Tuning a helical minibinder against FlgB

The target is the flagellar basal body rod protein FlgB: MEVYNLLRSGLDATELRSRVIANNIANINTPNYKRKYVEFENTLKESMDKNTKPEIKTDTSSKVREDGNNIDLENEKVNQAATTLEYNALITLTNIKLGMSRSVITGR

The starting binder has 68 residues: DDDDKEEKKEMIEFLESSKKNFKADKKKVKDLYKSISSKKSKKSLKKLIKKVDTLISIIDLLLKKLKN

Predicted complex (target, then binder):
């Protein structure tokens, strides 16, 4: 059960991250827009200790363009690709884990 | 027995579908790699491609064990 909760939390965080990245890309030309990101601790201990939703935070450290926007489109596209892979990997792991649990349950 | 055999077949089909999806993701990452100019971003995408290859290799290993 703890492993399933960890996988579920990771799926929720990754899904939210995907939407946040899409919003950043949609705002690439919005003056003064600051990149948003999802902060989610990937450590096993912190994931197990938190029963909270991932947090959306504002990036204040990236280089600011002349229009006040701090989005780097190439970086957002890289983040988007990485998030898609993470989501697909978590889905695969979750289904493998559920298949293993079903095999044990079927023996009941 | 028949239940174990059917469950194994379903897992094999799922893993093969997952492998197909990761190969498609790899292609998308390779296409992105060609379209970007930043060395930092290219380096990050190279690491991502390696991660995909590792995932595919793990899936292949699981498929081999299940088909035996």
């Amino acid at each position: 059960m703890e492993v399933y909760n960890l996988l579920r939390s990771g799926l929720d965080a990754t899904e939210l991250r995907s939407r946040v990245i899409a919003n950043n890309i949609a705002n690439i030309n919005t003056p003064n827009y600051k990149r948003k990101y999802v902060e989610f601790e990937n450590t096993l201990k912190e994931s197990m200790d938190k029963n909270t939703k991932p947090e959306i935070k504002t990036d204040t450290s990236s280089k600011v363009r002349e229009d006040g926007n701090n989005i780097d489109l190439e970086n957002e596209k890289v983040n988007q690709a990485a998030t898609t892979l993470e989501y697909n990997a978590l889905i695969t792991l979750t289904n493998i884990k559920l298949g293993m649990s079903r095999s044990v349950i079927t023996g009941r | 027995d028949d239940d174990d055999k059917e469950e194994k077949k379903e897992m094999i089909e799922f893993l093969e579908s997952s492998k197909k999806n990761f190969k498609a993701d790899k292609k998308k990452v390779k296409d992105l790699y060609k379209s970007i100019s930043s060395k930092k971003s290219k380096k990050s995408l190279k690491k991502l491609i390696k991660k995909v290859d590792t995932l595919i290799s793990i899936i292949d290993l699981l498929l081999k064990k299940l088909k035996n």

The site is a helical stretch of FlgB, running from polar E74 and N75, past V78, L85 and T92, to I96 and its neighbors. The binder lays two helices along it, with their connecting loop beside E74. All structures and outcomes here are predictions, with no affinity measurements behind them. Each trial mutates the incumbent, the best binder so far; mutated residues are always the binder's, and their contact partners are FlgB's.

1. D25S+L48I. D25 in helix 1 hydrogen-bonds to N88, while L48 in helix 2 rests against A81, A82 and L85. The pair ranks lower than the starting design and is dropped. The variant cannot be placed reliably, so its contacts offer no explanation, and neither mutation can be singled out.

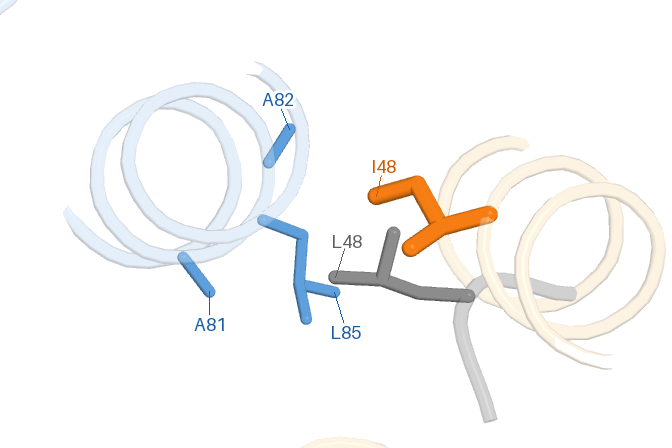
L48I beside target A81, A82 and L85, with the old side chain gray, the new one orange and target residues blue. These views use one predicted model apiece and draw its polar contacts as dashes; some don't hold up in repeat predictions, and the text doesn't count them.

2. S44R. This helix 2 serine only grazes V78. The mutation is predicted to improve binding greatly and gives a new incumbent. R44 lies against V78 and hydrogen-bonds to N75 and N79. Arginine probably suits the spot because its long stem covers the valine while its tip reaches the amides. Elsewhere, binder L32 gains V78, L62 gains I96, and M11 shifts from I96 to I105.

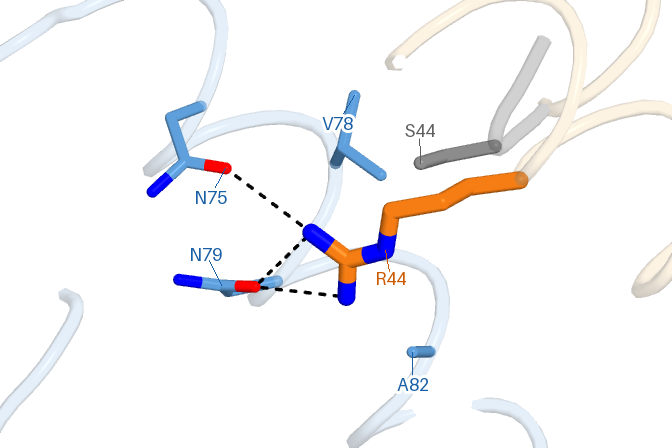
S44R with target N75, V78, N79 and A82.

3. R44F+L55V. R44 engages N75, V78 and N79; L55, further along helix 2, brushes L85 and A89. The variant scores far below the incumbent. F44 contacts V78 and A82 without the hydrogen bonds, and V55 has no consistent partner. Losing the polar tip is a plausible cause, though the shorter valine may contribute.

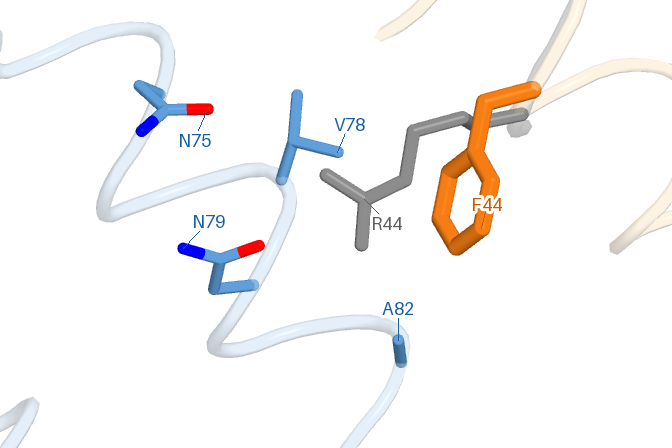
R44F with target N75, V78, N79 and A82.

4. E13A. This helix 1 glutamate makes no lasting contact with FlgB. The ranking hardly moves, and the incumbent stays. Alanine finds no partner either, suggesting that the position matters little to the interface. Binder L66 loses contact with V104 at no evident cost.

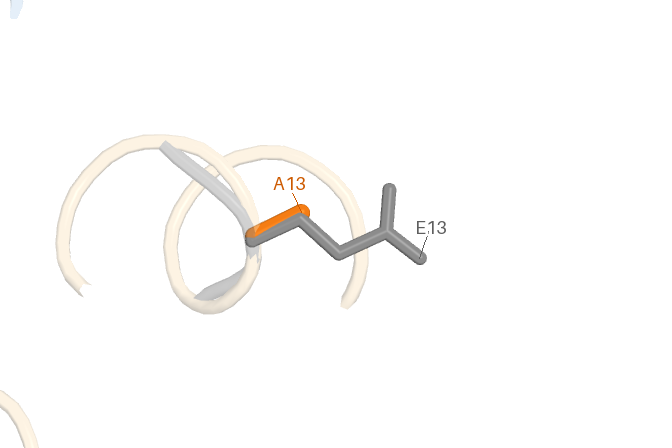
E13A, with no target residue near enough to draw.

5. F22L. The helix 1 ring spans L85, N88, A89 and T92 at the center of the site. The modelled interaction gets much weaker. L22 keeps no stable contact, binder S18 loses its hydrogen bond to T92, and binder L48 leaves A81. Hydrophobicity alone seems insufficient without the ring's reach and breadth.

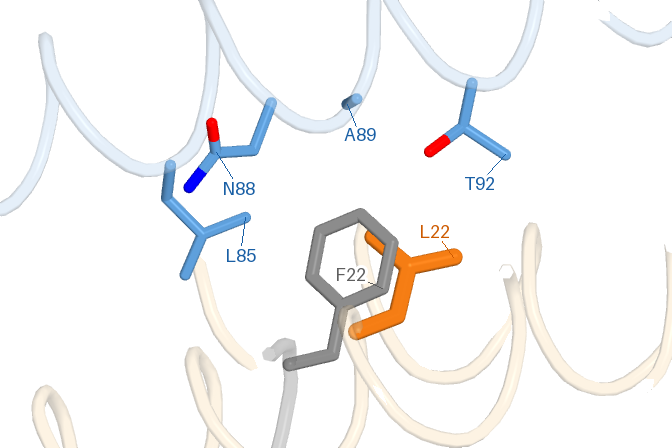
F22L with target L85, N88, A89 and T92.

6. S18L. S18, a turn from binder F22, hydrogen-bonds to T92. The change is computed to be strongly unfavorable, and no dependable bound arrangement emerges. Leucine's side chain cannot hydrogen-bond and may also crowd the threonine.

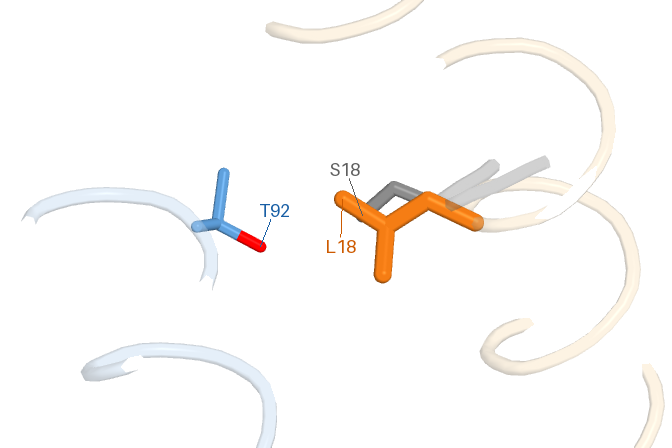
S18L beside target T92.

7. R44Y+V52L. R44 bonds to N75 and N79 across V78, and V52 in helix 2 touches L85. This pair ranks far lower, with its placement on FlgB uncertain. Tyrosine may be too rigid to imitate arginine, or leucine too large at 52; the trial cannot separate these.

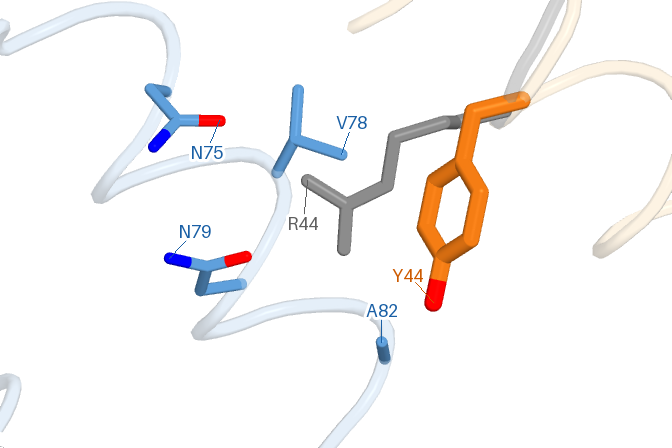
R44Y overlaid on the incumbent's pose, with target N75, V78, N79 and A82.

8. S41F+L45M. Early in helix 2, S41 skims E74 and V78, while L45 sits against V78. Together the mutations are predicted to impair binding severely. There is no trustworthy complex to inspect, but a bulky ring beside charged E74 could fit poorly, as could a flexible methionine against V78.

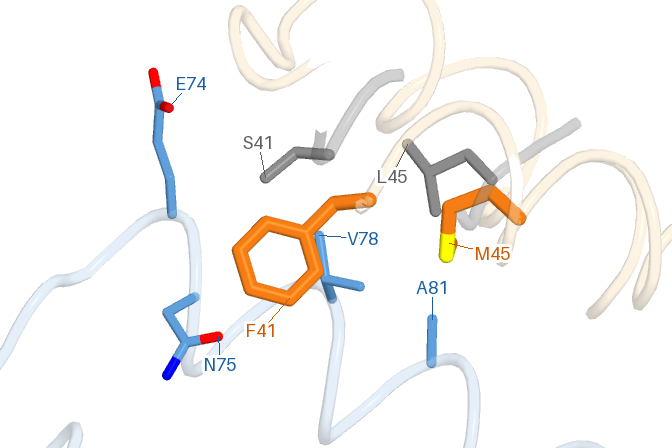
S41F+L45M with target E74, N75, V78 and A81.

9. L48F+K51L. L48 covers A81, A82 and L85, and nearby K51 only just reaches L85. The result falls far below the incumbent. F48 trades A81 for V78, L51 has no regular partner, and binder L62 and L66 lose I96 and V104, respectively. The larger ring may displace helix 2, although K51L is not ruled out.

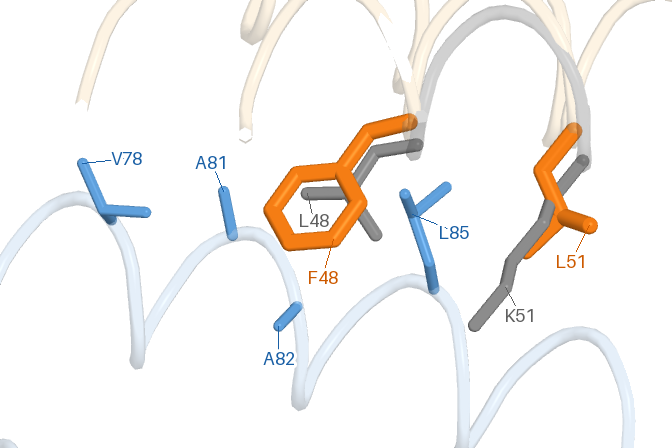
L48F+K51L with target V78, A81, A82 and L85.

10. L45W. The leucine makes a nonpolar contact with V78. Tryptophan ranks much lower and leaves the binding mode unresolved. The likeliest reading is that an indole is too big for a spot where several binder side chains already surround the valine.

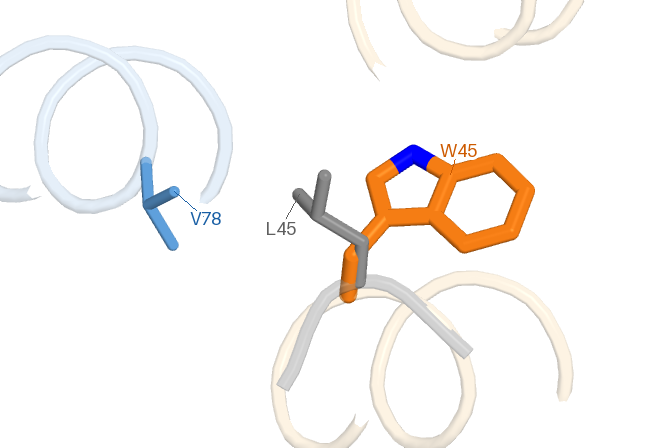
L45W overlaid on the incumbent's pose, beside target V78.

11. F22Y+L45E. F22 lies over L85, N88, A89 and T92, and L45 meets V78. The combination is computed to be highly unfavorable, with no well-defined complex. Both mutations put polar groups where nonpolar ones packed, which probably carries a desolvation cost, but their shares are unknown.

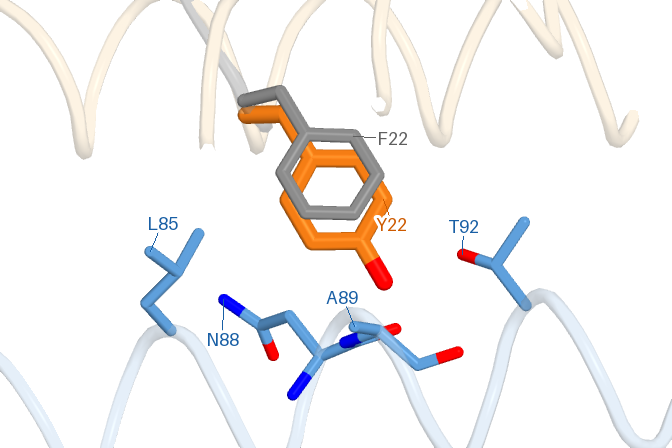
F22Y overlaid on the incumbent's pose, with target L85, N88, A89 and T92.

12. R44T. Arginine covers V78 and bonds to N75 and N79. Threonine scores far below it. T44 retains V78 but neither asparagine, and binder S37 and S38 lose hydrogen bonds to E74. This isolated change suggests that position 44 needs length as well as polarity, consistent with the original serine.

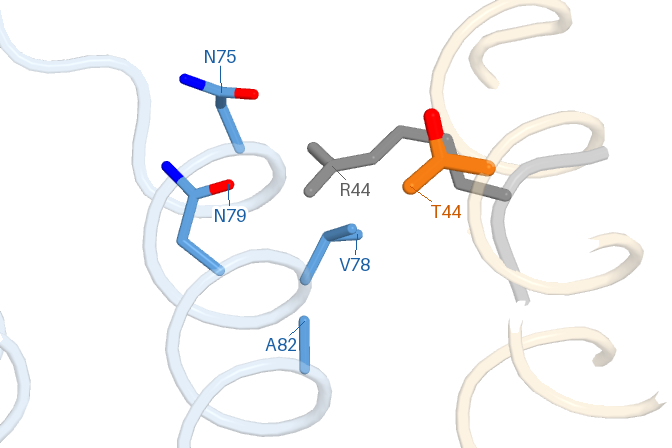
R44T with target N75, V78, N79 and A82.

13. F14Y+I36R. F14 in helix 1 contacts I91, T92 and N95; I36 in the loop leans on E74. Predicted binding weakens sharply. Y14 gains a hydrogen bond to N95 but loses I91, R36 scarcely reaches E74, and binder L32 comes away from K77 and V78. The lost packing apparently outweighs the new bond, and the opposite charges produce no salt bridge. Either mutation could be responsible.

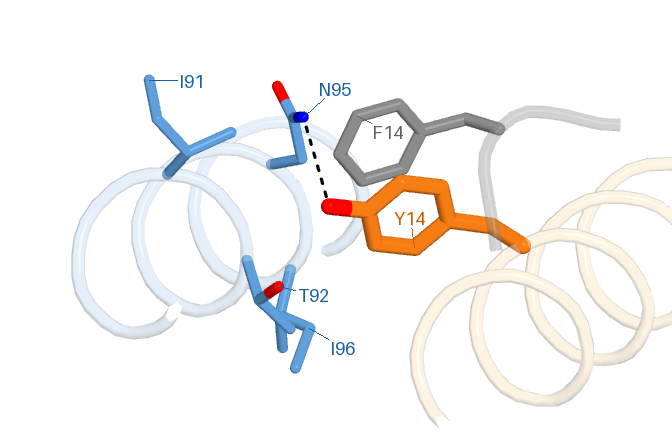
F14Y with target I91, T92, N95 and I96.

14. I36V+S41N. I36 rests on E74, and S41 lightly touches E74 and V78. The variant ranks higher and becomes the incumbent. V36 keeps its contact, while N41 packs against V78 and hydrogen-bonds to E74 and N75; binder R44 gives up its own bond to N75. The asparagine's polar network is the likely benefit, though it is not tested apart from I36V.

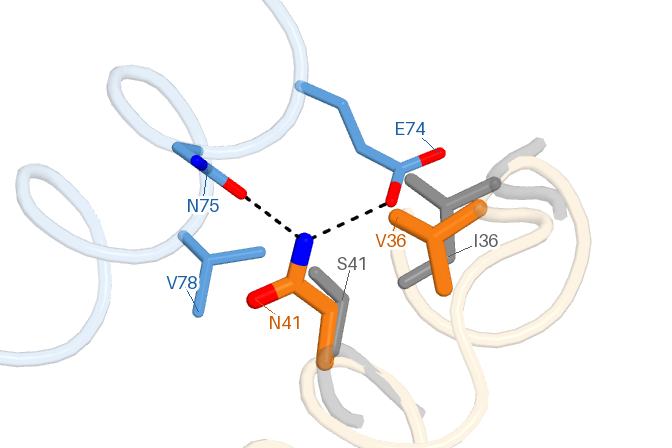
I36V+S41N with target E74, N75 and V78.

15. M11F+S18D. In helix 1, M11 now contacts I96, and S18 bonds to T92. The pair scores about level with the incumbent and is not kept. F11 adds G99, D18 both bonds to and packs against T92, and binder F14 loses T92. Position 18 seems to tolerate another small hydrogen-bonding residue, unless the mutations offset each other.

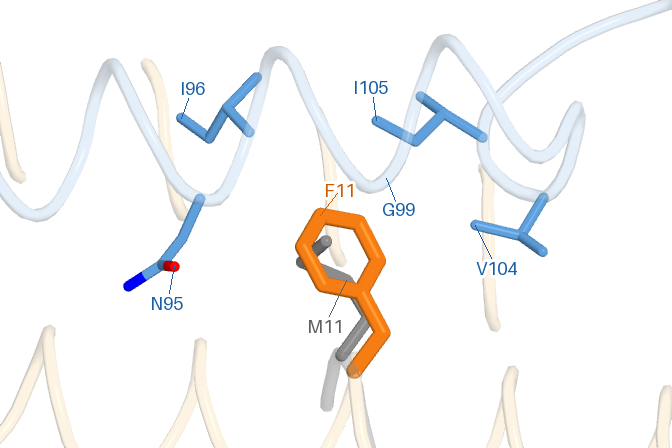
M11F with target N95, I96, G99, V104 and I105.

16. M11F+S35E. M11 touches I96, while S35 at the end of helix 1 is in marginal contact with E74. The ranking is essentially unchanged, so the incumbent stays. F11 reaches I96, G99 and I105, E35 remains peripheral, and binder S38 gains a hydrogen bond to E74. The contacts do not explain why these additions bring no gain.

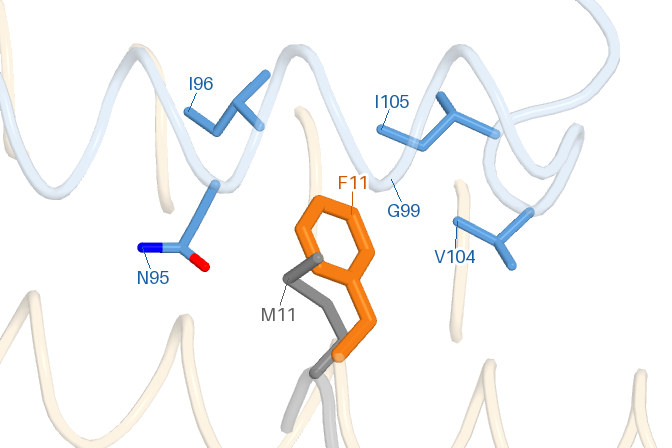
M11F from this variant, with target N95, I96, G99, V104 and I105.

The best design carries I36V+S41N+S44R and ranks far above the start, with a confidently predicted interface: DDDDKEEKKEMIEFLESSKKNFKADKKKVKDLYKSVSSKKNKKRLKKLIKKVDTLISIIDLLLKKLKN

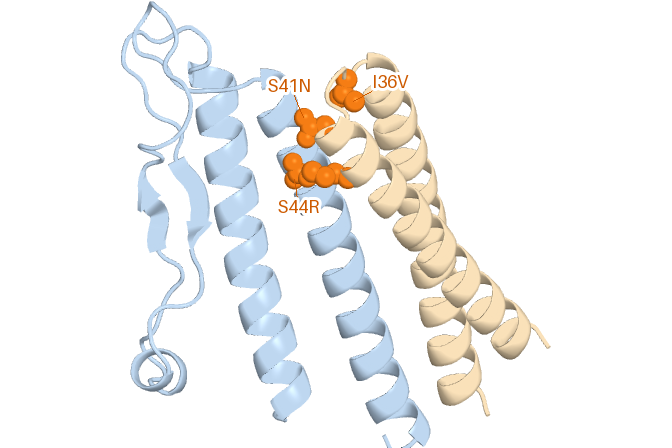
The final complex, with FlgB pale blue, the binder pale orange and the side chains from I36V+S41N+S44R as orange spheres.

At the polar end of the site, the predictions favor side chains that cover FlgB's V78 while hydrogen-bonding around it. Binder R44, reaching N79, is the clearest case; N41, bonding to E74 and N75, is favored together with V36. In the middle, they favor phenylalanine at binder position 22 and a small hydrogen-bonding residue at 18 facing T92. The best model also keeps aliphatic L45, L48 and V52 along the target's V78 to L85 stretch, D25 against N88, F14 over I91, T92 and N95, and the loop's hydrogen bonds to E74.

They argue against a short side chain at binder position 44, leucine at 18 or 22, and tryptophan at 45. Aromatics at 41, 44 and 48 also fare poorly, though only tested in pairs. Positions 11, 13 and 35 look tolerant of the changes tried, with no predicted gain.